Target, a DUF4160 domain-containing protein from Hyphomicrobiales (possibly one domain of it): MPEIVRLNQCRICIYPGDHVPPHFHVRGPGWTASIQIGSFQVLKGSGPKSALEEAIRWARMPANLHRLCDEWRRLNERD

Starting nanobody, numbered sequentially like the target: QVQLQESGGGLVQAGGSLRLSCTTSGFTFGVYFMSWFRQAPGEEREFVGEILVVTGSTRYADSVKGRFTISRDNAKNTFYLQMNSLKTEDTAVYYCARYDLLRARRKGSRAYIPWGQGTQVTVSS

Here is the predicted structure of the unmutated complex.
């Protein structure tokens, strides 16, 4: 499982062979959601508000956003 | 629509330095990469480095880390590639290209729109 980071309330993952638009998955006990990189809109699924806010707060930090974009391209730039 | 133009290429001796420019027809904020690639004759285009425009964060290919630096000048709508400690293997046509993650509907090199026309860098021994 391509885990990028483990936070207090969730994990952030990017999977190989995933579909556009570029996104990351936020996972916790019994739930998962996908969030678009950059806009931070939930594309699919759901989760606790506080956990999703924690994930987005992490993802908005400049180095972390760059890392998410880079990992998306590394794992999904095989079309 | 955005247009990109590279400049600053030329002939330089090994160990020397050169600064390339990528001038855009407009500068917009967003989740873009402005990326530098290079291509030697008979080879595939190779990633060199990039800047994530919204944050200013940079990343580089291992082959150029510590020698090349990307920067920007927003007032001039220009991104720079500073190349130091040049080696003969750095000889190539250098391109800048834009990757817009929010609007990407294709993967791979086809997601970079637009590309510049390229500028030749030749490093002599």
């Amino acid at each position: 499982m391509p885990e990028i980071v483990r936070l207090n309330q969730c994990r952030i993952c990017i999977y190989p062979g995933d579909h556009v638009p570029p996104h990351f998955h936020v996972r916790g006990p019994g739930w998962t959601a996908s969030i678009q990189i950059g806009s931070f809109q939930v594309l699919k699924g759901s989760g606790p508000k506080s956990a999703l806010e924690e994930a987005i707060r992490w993802a908005r930090m400049p180095a972390n956003l760059h890392r998410l974009c880079d990992e998306w391209r590394r794992l999904n730039e095989r079309d | 629509q955005v247009q990109l133009q590279e400049s600053g290429g030329g002939l330089v001796q090994a160990g020397g330095s050169l600064r390339l420019s990528c001038t855009t027809s407009g500068f917009t904020f967003g989740v873009y990469f402005m990326s530098w690639f290079r291509q030697a004759p008979g080879e595939e285009r190779e990633f060199v480095g990039e800047i994530l425009v919204v944050t200013g964060s940079t990343r580089y290919a291992d082959s150029v880390k510590g020698r090349f630096t990307i920067s920007r000048d927003n007032a001039k709508n220009t991104f720079y590639l500073q190349m130091n400690s040049l080696k003969t293997e750095d000889t190539a046509v250098y391109y800048c290209a834009r990757y817009d993650l929010l609007r990407a509907r294709r993967k791979g090199s086809r997601a970079y729109i637009p590309w510049g026309q390229g500028t030749q860098v030749t490093v002599s021994s």

All structures and binding effects here come from computation rather than measurement.

## Mutant 1: F33→D

The starting nanobody is the first reference, the design to beat. Its F33, in CDR1, rests against target H66, C69 and R73. Is F33→D expected to increase affinity for the target?

Prediction: No; a decrease is expected. The mutant cannot be placed on the target with confidence. A short, charged side chain is probably a poor substitute for a ring sheltered in the interface.

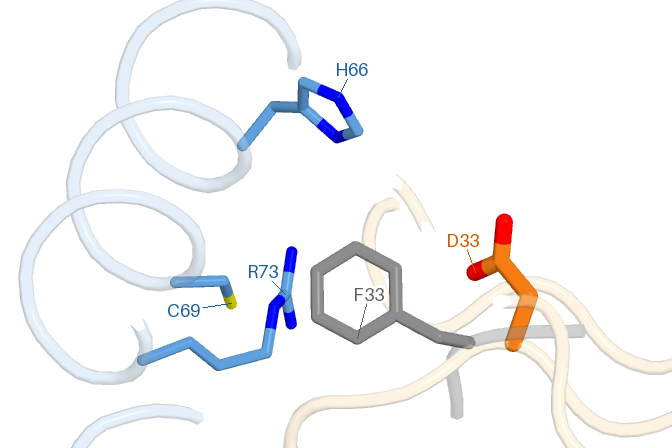
F33→D, with the old side chain in gray, the new one in orange, and target H66, C69 and R73 in blue. Dashes in these pictures mark polar contacts in a single prediction; the description keeps to bonds found in a majority of the models.

## Mutant 2: E50→R

Binder E50, in CDR2, hydrogen-bonds to target H66 and forms a salt bridge with R73, while lying near the like-charged D70. Is binding lost with E50→R?

Prediction: Yes, modelled binding declines, and no reliable pose emerges. Arginine might suit target D70, but turning attraction to R73 into repulsion probably costs more.

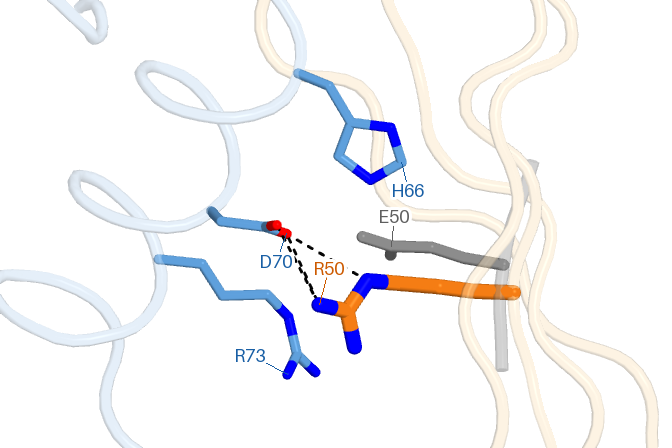
E50→R beside target H66, D70 and R73.

## Mutant 3: T58→K + L101→N

Binder T58, in CDR2, only grazes target H66, while L101, in CDR3, lies against target P22 and C69. Is the T58→K + L101→N mutant predicted to be the better binder?

Prediction: No, predicted worse, with an uncertain pose. A polar amide on a nonpolar patch is a plausible cause, though the two mutations cannot be separated.

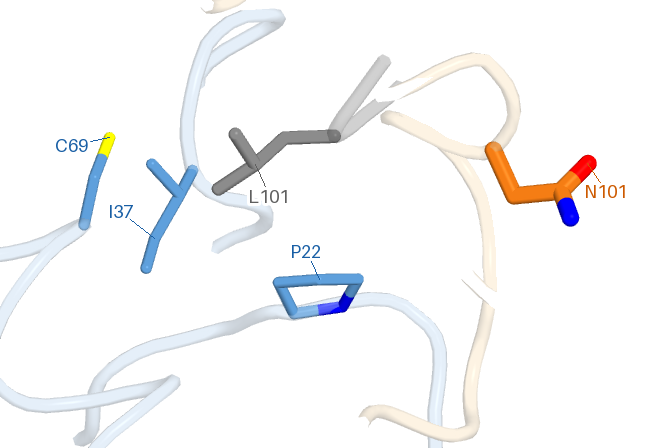
L101→N, laid onto the reference's pose, with target P22, I37 and C69.

## Mutant 4: L102→I + Y112→R

In the binder's CDR3, L102 contacts target G38 and S39, and Y112 hydrogen-bonds to target R73. What is your verdict on L102→I + Y112→R: a help, a hindrance, or neither?

Prediction: Neither, really, so the reference stands. I102 just brushes target P22, and R112 finds no lasting partner. The lost contacts appear dispensable, unless the two mutations offset each other.

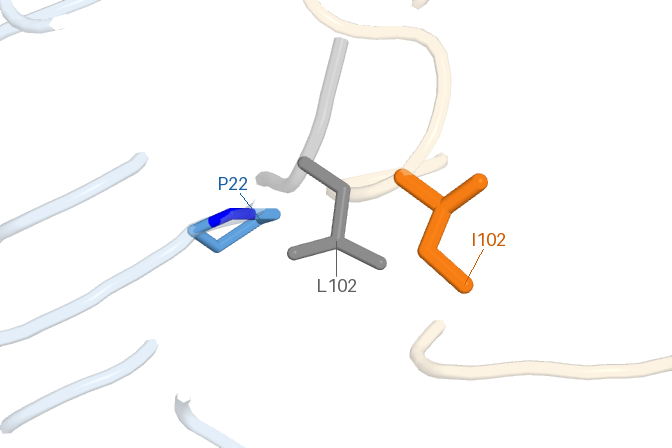
L102→I near target P22, with the reference laid onto the new pose.

## Mutant 5: E50→D

Binder E50 reaches both H66 and R73 on the target, close to D70. Would the shorter E50→D bind more weakly than the reference, or more strongly?

Prediction: Probably neither; computed binding is roughly equal, and E50 stays. D50 keeps the salt bridge to target R73 but loses both the hydrogen bond to H66 and the close approach to D70. The charge pair may be what matters most.

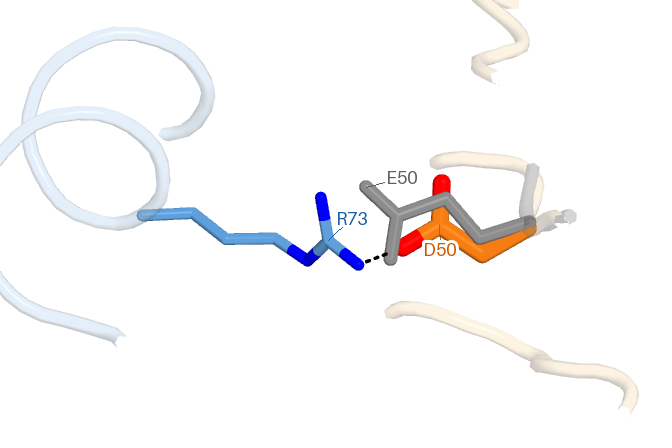
E50→D and target R73, with the reference laid onto the new pose.

## Mutant 6: S57→Y

Binder S57, in CDR2, sits against target H66 and hydrogen-bonds to it through both backbone and side chain. Is S57→Y expected to increase affinity?

Prediction: No; no change is expected, and the mutation is not kept. Y57 gives up the hydrogen bonds and lies across target P62, A63 and H66, while binder K107 gains contact with target E77. Broader packing may repay the lost bonds.

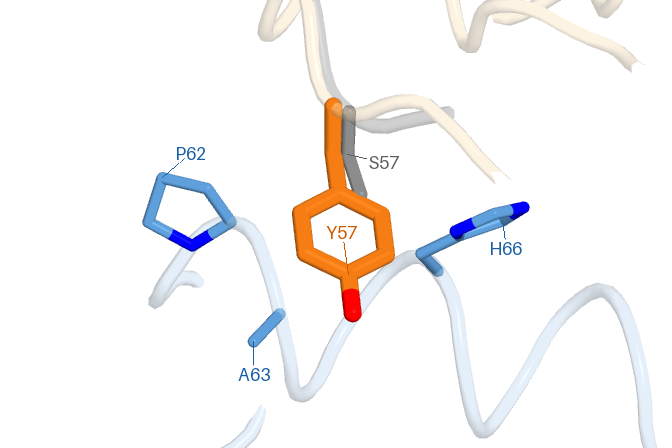
S57→Y with target P62, A63 and H66.

## Mutant 7: F33→T

The ring of binder F33 meets target H66, C69 and R73. Is binding lost with F33→T?

Prediction: No, it is preserved in the model, but the binder adopts a different pose in which T33 has no stable target contact. The rearrangement may compensate for the missing ring, so this says little about threonine's fit in the original pose. The reference keeps F33.

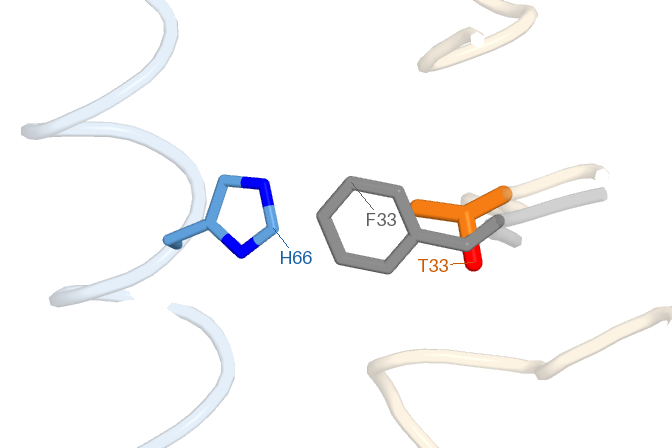
F33→T near target H66, with the reference laid onto the new pose.

## Mutant 8: S57→A

Binder S57 directs its hydroxyl at target H66, and alanine has no such group. Is the S57→A mutant predicted to be the better binder?

Prediction: No, predicted comparable, and serine stays. A57 still touches target H66 but makes no hydrogen bonds to it. With both alanine and tyrosine tolerated, those bonds seem to contribute little.

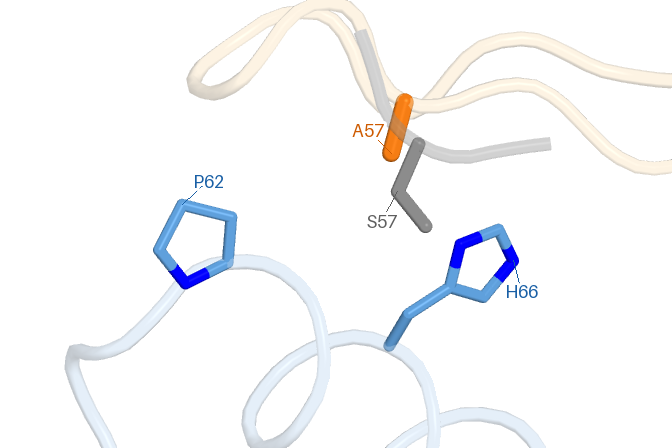
S57→A beside target P62 and H66.

## Mutant 9: T55→A

Binder T55, in CDR2, leans on P62 in a target helix. Is T55→A a help, a hindrance, or neither for binding?

Prediction: A help, as modelled, and this mutant becomes the reference. A55 still meets target P62, so the contacts do not explain the gain. A lone methyl may simply sit against proline more comfortably than a branched, polar side chain.

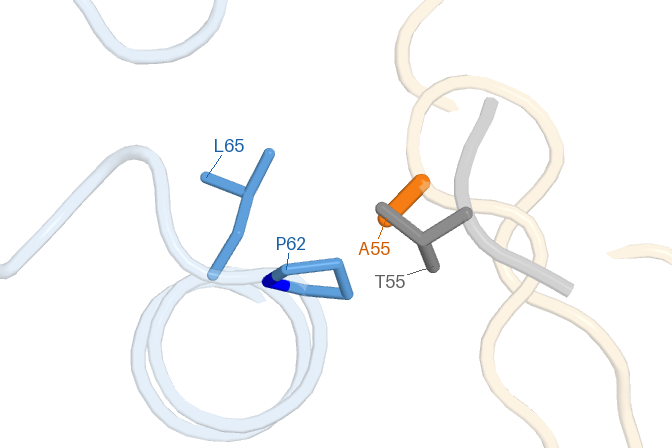
T55→A with target P62 and L65.

## Mutant 10: S57→V + L101→G

In the new reference, binder S57 contacts and hydrogen-bonds to target H66 and P62, the latter at its backbone. Binder L101 nestles against target P22, C69 and W72. Would S57→V + L101→G bind more weakly than the reference, or more strongly?

Prediction: Far more weakly, most likely, and no dependable pose is found. Since position 57 tolerates other substitutions, suspicion falls on G101, which removes a hydrophobic side chain and may loosen CDR3. Neither mutation is tested alone, however.

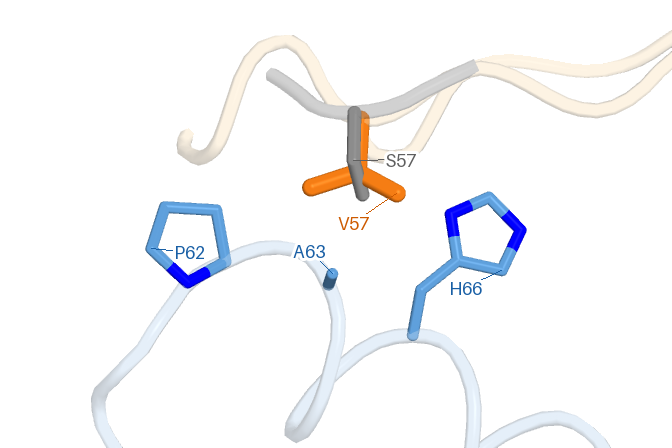
S57→V, laid onto the reference's pose, with target P62, A63 and H66.

## Mutant 11: E50→Q

Binder E50 pairs with target R73 and hydrogen-bonds to H66, near D70. Is E50→Q, similar in shape but neutral, expected to increase affinity?

Prediction: No; a large decrease is expected, and the binder's placement becomes uncertain. Aspartate is tolerated here while glutamine and arginine are not, which points to a need for negative charge opposite target R73.

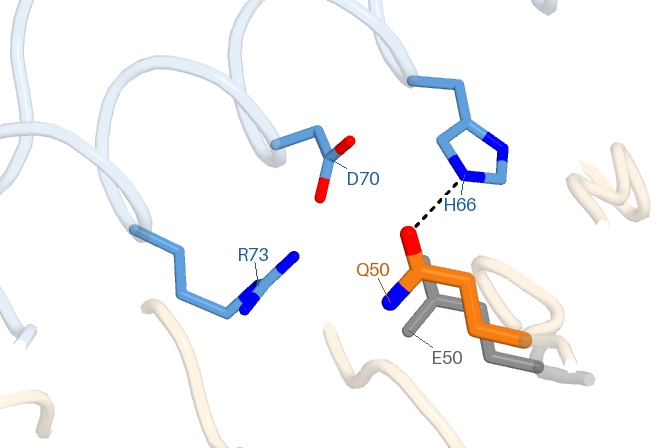
E50→Q among target H66, D70 and R73.

## Mutant 12: L102→S

In the current reference, binder L102 only skims the target loop at V20, P21 and P22. Is binding lost with L102→S?

Prediction: No, a gain is computed, and S102 joins A55 in the reference. Serine also makes only glancing contact, with target V20 and P22, so no new interaction accounts for the result. A small polar residue may suit a position where leucine finds little to bury itself against.

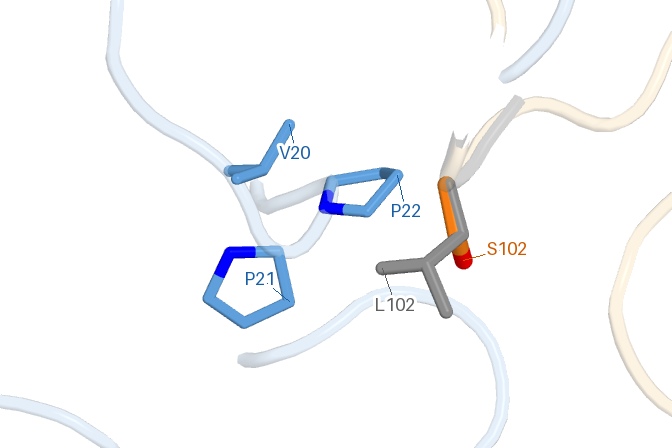
L102→S beside target V20, P21 and P22.

## Mutant 13: V54→I + I113→D

Binder V54, in CDR2, lightly brushes target L65, and I113, in CDR3, has no consistent contact with the target. Is the V54→I + I113→D mutant predicted to be the better binder?

Prediction: Yes, predicted better, and both mutations enter the reference. I54 now rests on target G38, while D113 still lacks a steady target partner. Isoleucine's extra reach is a plausible reason, but an indirect effect of D113 on CDR3 cannot be excluded.

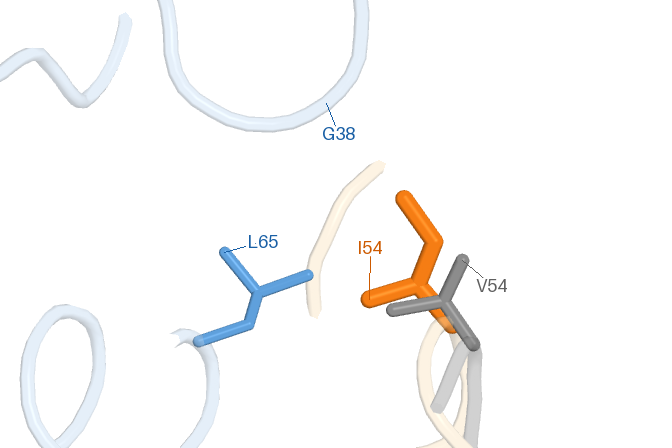
V54→I with target G38 and L65.

## Mutant 14: F33→Q

Binder F33 still lies against target H66, C69 and R73. What is your verdict on F33→Q: a help, a hindrance, or neither?

Prediction: A major hindrance to modelled binding, leaving no trustworthy pose. A flexible, polar amide probably cannot replace the broad, flat face that phenylalanine offers this helix.

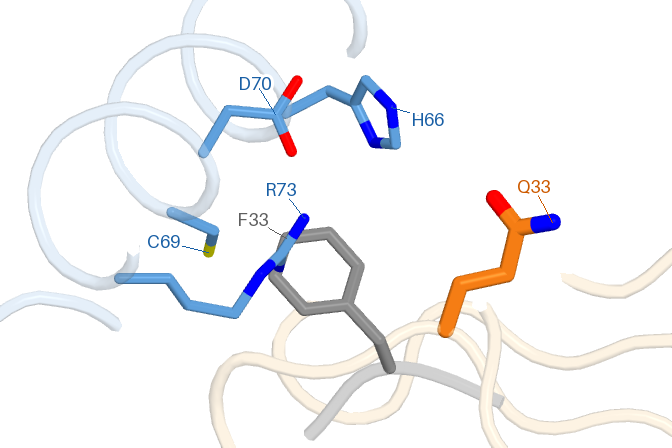
F33→Q with target H66, C69, D70 and R73.

## Mutant 15: Y99→W + L101→Y

In the binder's CDR3, Y99 lies along target R73, and L101 meets target P22, C69 and W72. Would Y99→W + L101→Y bind more weakly than the reference, or more strongly?

Prediction: Much weaker binding is expected. W99 remains against target R73, but Y101 keeps only the contact with W72. The tyrosine ring may fit poorly where leucine spans all three target residues, although the bulkier W99 could share the blame.

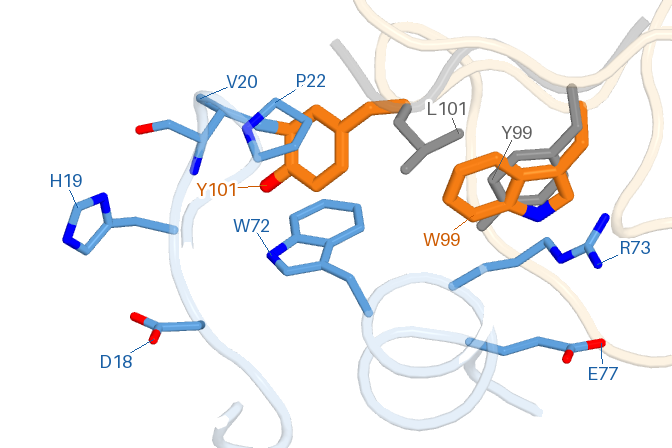
Y99→W + L101→Y with target residues including P22, W72 and R73.

## Mutant 16: V31→W

Binder V31, in CDR1, now touches I37 in a target loop. Is V31→W expected to increase affinity?

Prediction: No; a large decrease is expected. W31 reaches target I37, G38 and C69, but binder I54 loses target G38, and binder L101 loses target P22 and W72. The large ring seems to win its contacts by displacing its neighbours.

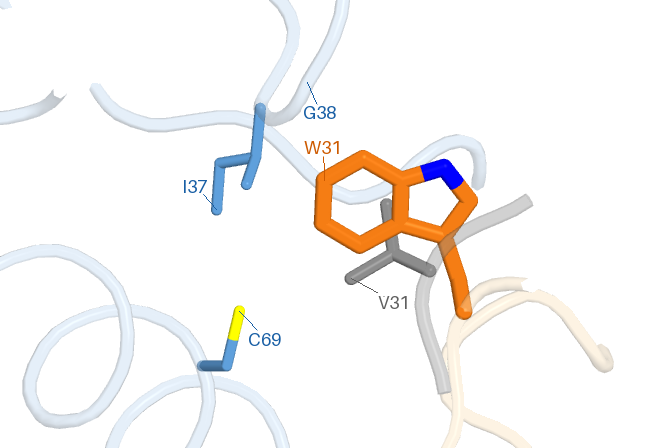
V31→W with target I37, G38 and C69.

## Mutant 17: Y99→N

Binder Y99 sets its ring against target R73. Is binding lost with Y99→N?

Prediction: Yes, computed binding declines. N99 scarcely reaches target R73, and binder Y112 loses its hydrogen bond to that arginine. Binder I54 shifts from target G38 to L65, while binder L101 and R105 pick up target R73 and N76, respectively. These additions apparently do not make up for an aromatic ring alongside the arginine.

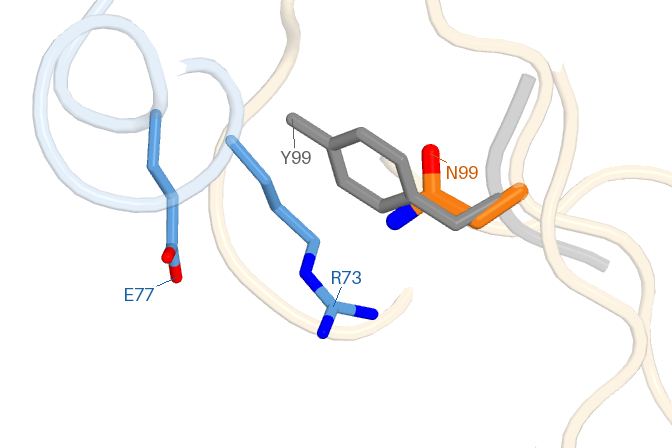
Y99→N near target R73 and E77.

## Mutant 18: L52→Y

Binder L52, in CDR2, fits against L65, H66 and C69 on the target helix. Is the L52→Y mutant predicted to be the better binder?

Prediction: No, predicted far worse, with no convincing pose. The longer, rigid tyrosine probably crowds a space that suits leucine, and may bury its hydroxyl without a partner.

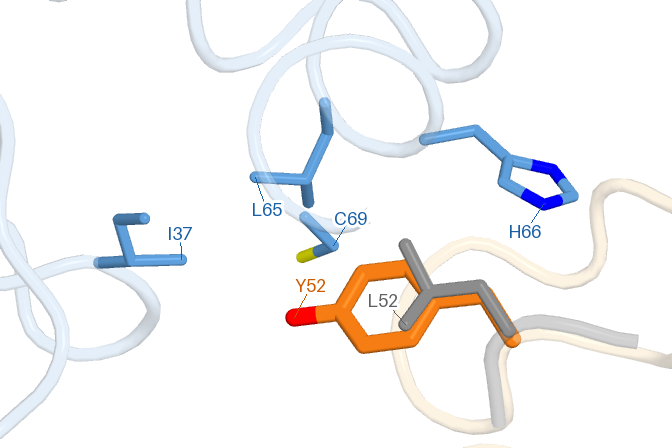
L52→Y with target I37, L65, H66 and C69.

## Mutant 19: F33→D

Binder F33 contacts target H66, C69 and R73 as it does in the starting design, but the reference now carries four mutations. In this setting, is F33→D a help, a hindrance, or neither?

Prediction: A severe hindrance in the model, again without a reliable pose. Even with target R73 nearby, aspartate probably cannot repay the lost packing and the cost of burying a charge.

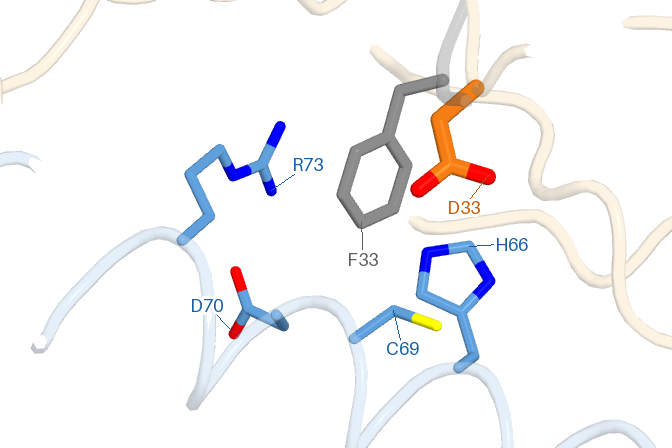
F33→D, laid onto the reference's pose, with target H66, C69, D70 and R73.

## What the predictions favor

The best design is mutant 13, which carries V54→I + T55→A + L102→S + I113→D. It has a confidently modelled interface and is predicted to bind far better than the starting nanobody.

Its sequence: QVQLQESGGGLVQAGGSLRLSCTTSGFTFGVYFMSWFRQAPGEEREFVGEILVIAGSTRYADSVKGRFTISRDNAKNTFYLQMNSLKTEDTAVYYCARYDLSRARRKGSRAYDPWGQGTQVTVSS

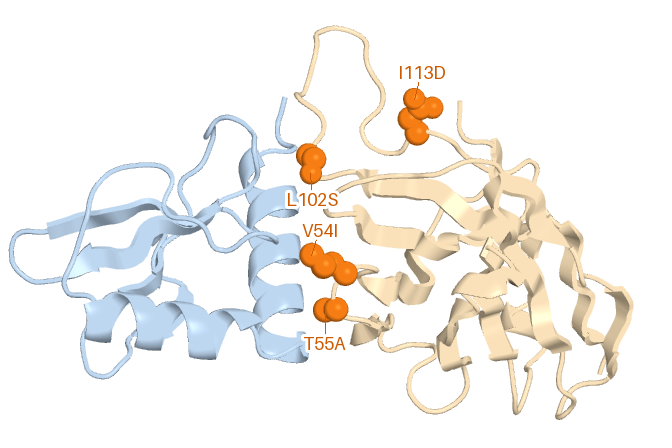
The whole final complex, with the target in pale blue, the binder in pale orange, and side chains that differ from the start as orange spheres.

The predictions favor a binder that covers the target's helical surface from P62 to R73 and reaches the loops at P22, I37 and G38. Target R73 is best met by a negative charge at binder position 50, either glutamate or aspartate, together with the rings of F33 and Y99. Threonine at 33 keeps pace only in a different pose. Leucine is favored at binder position 52, against target L65, H66 and C69. It also appears to suit position 101, against target P22, C69 and W72, though that evidence comes entirely from paired mutations.

Around this core, the predictions prefer small residues at binder positions 55 and 102, alanine and serine respectively, along with I54 and D113 taken together. Position 57 accepts serine, alanine or tyrosine. They argue against removing or reversing the charge at 50, placing aspartate or glutamine at 33, shrinking Y99 to asparagine, or putting large aromatic rings at 31 or 52, where compact hydrophobic side chains fare much better.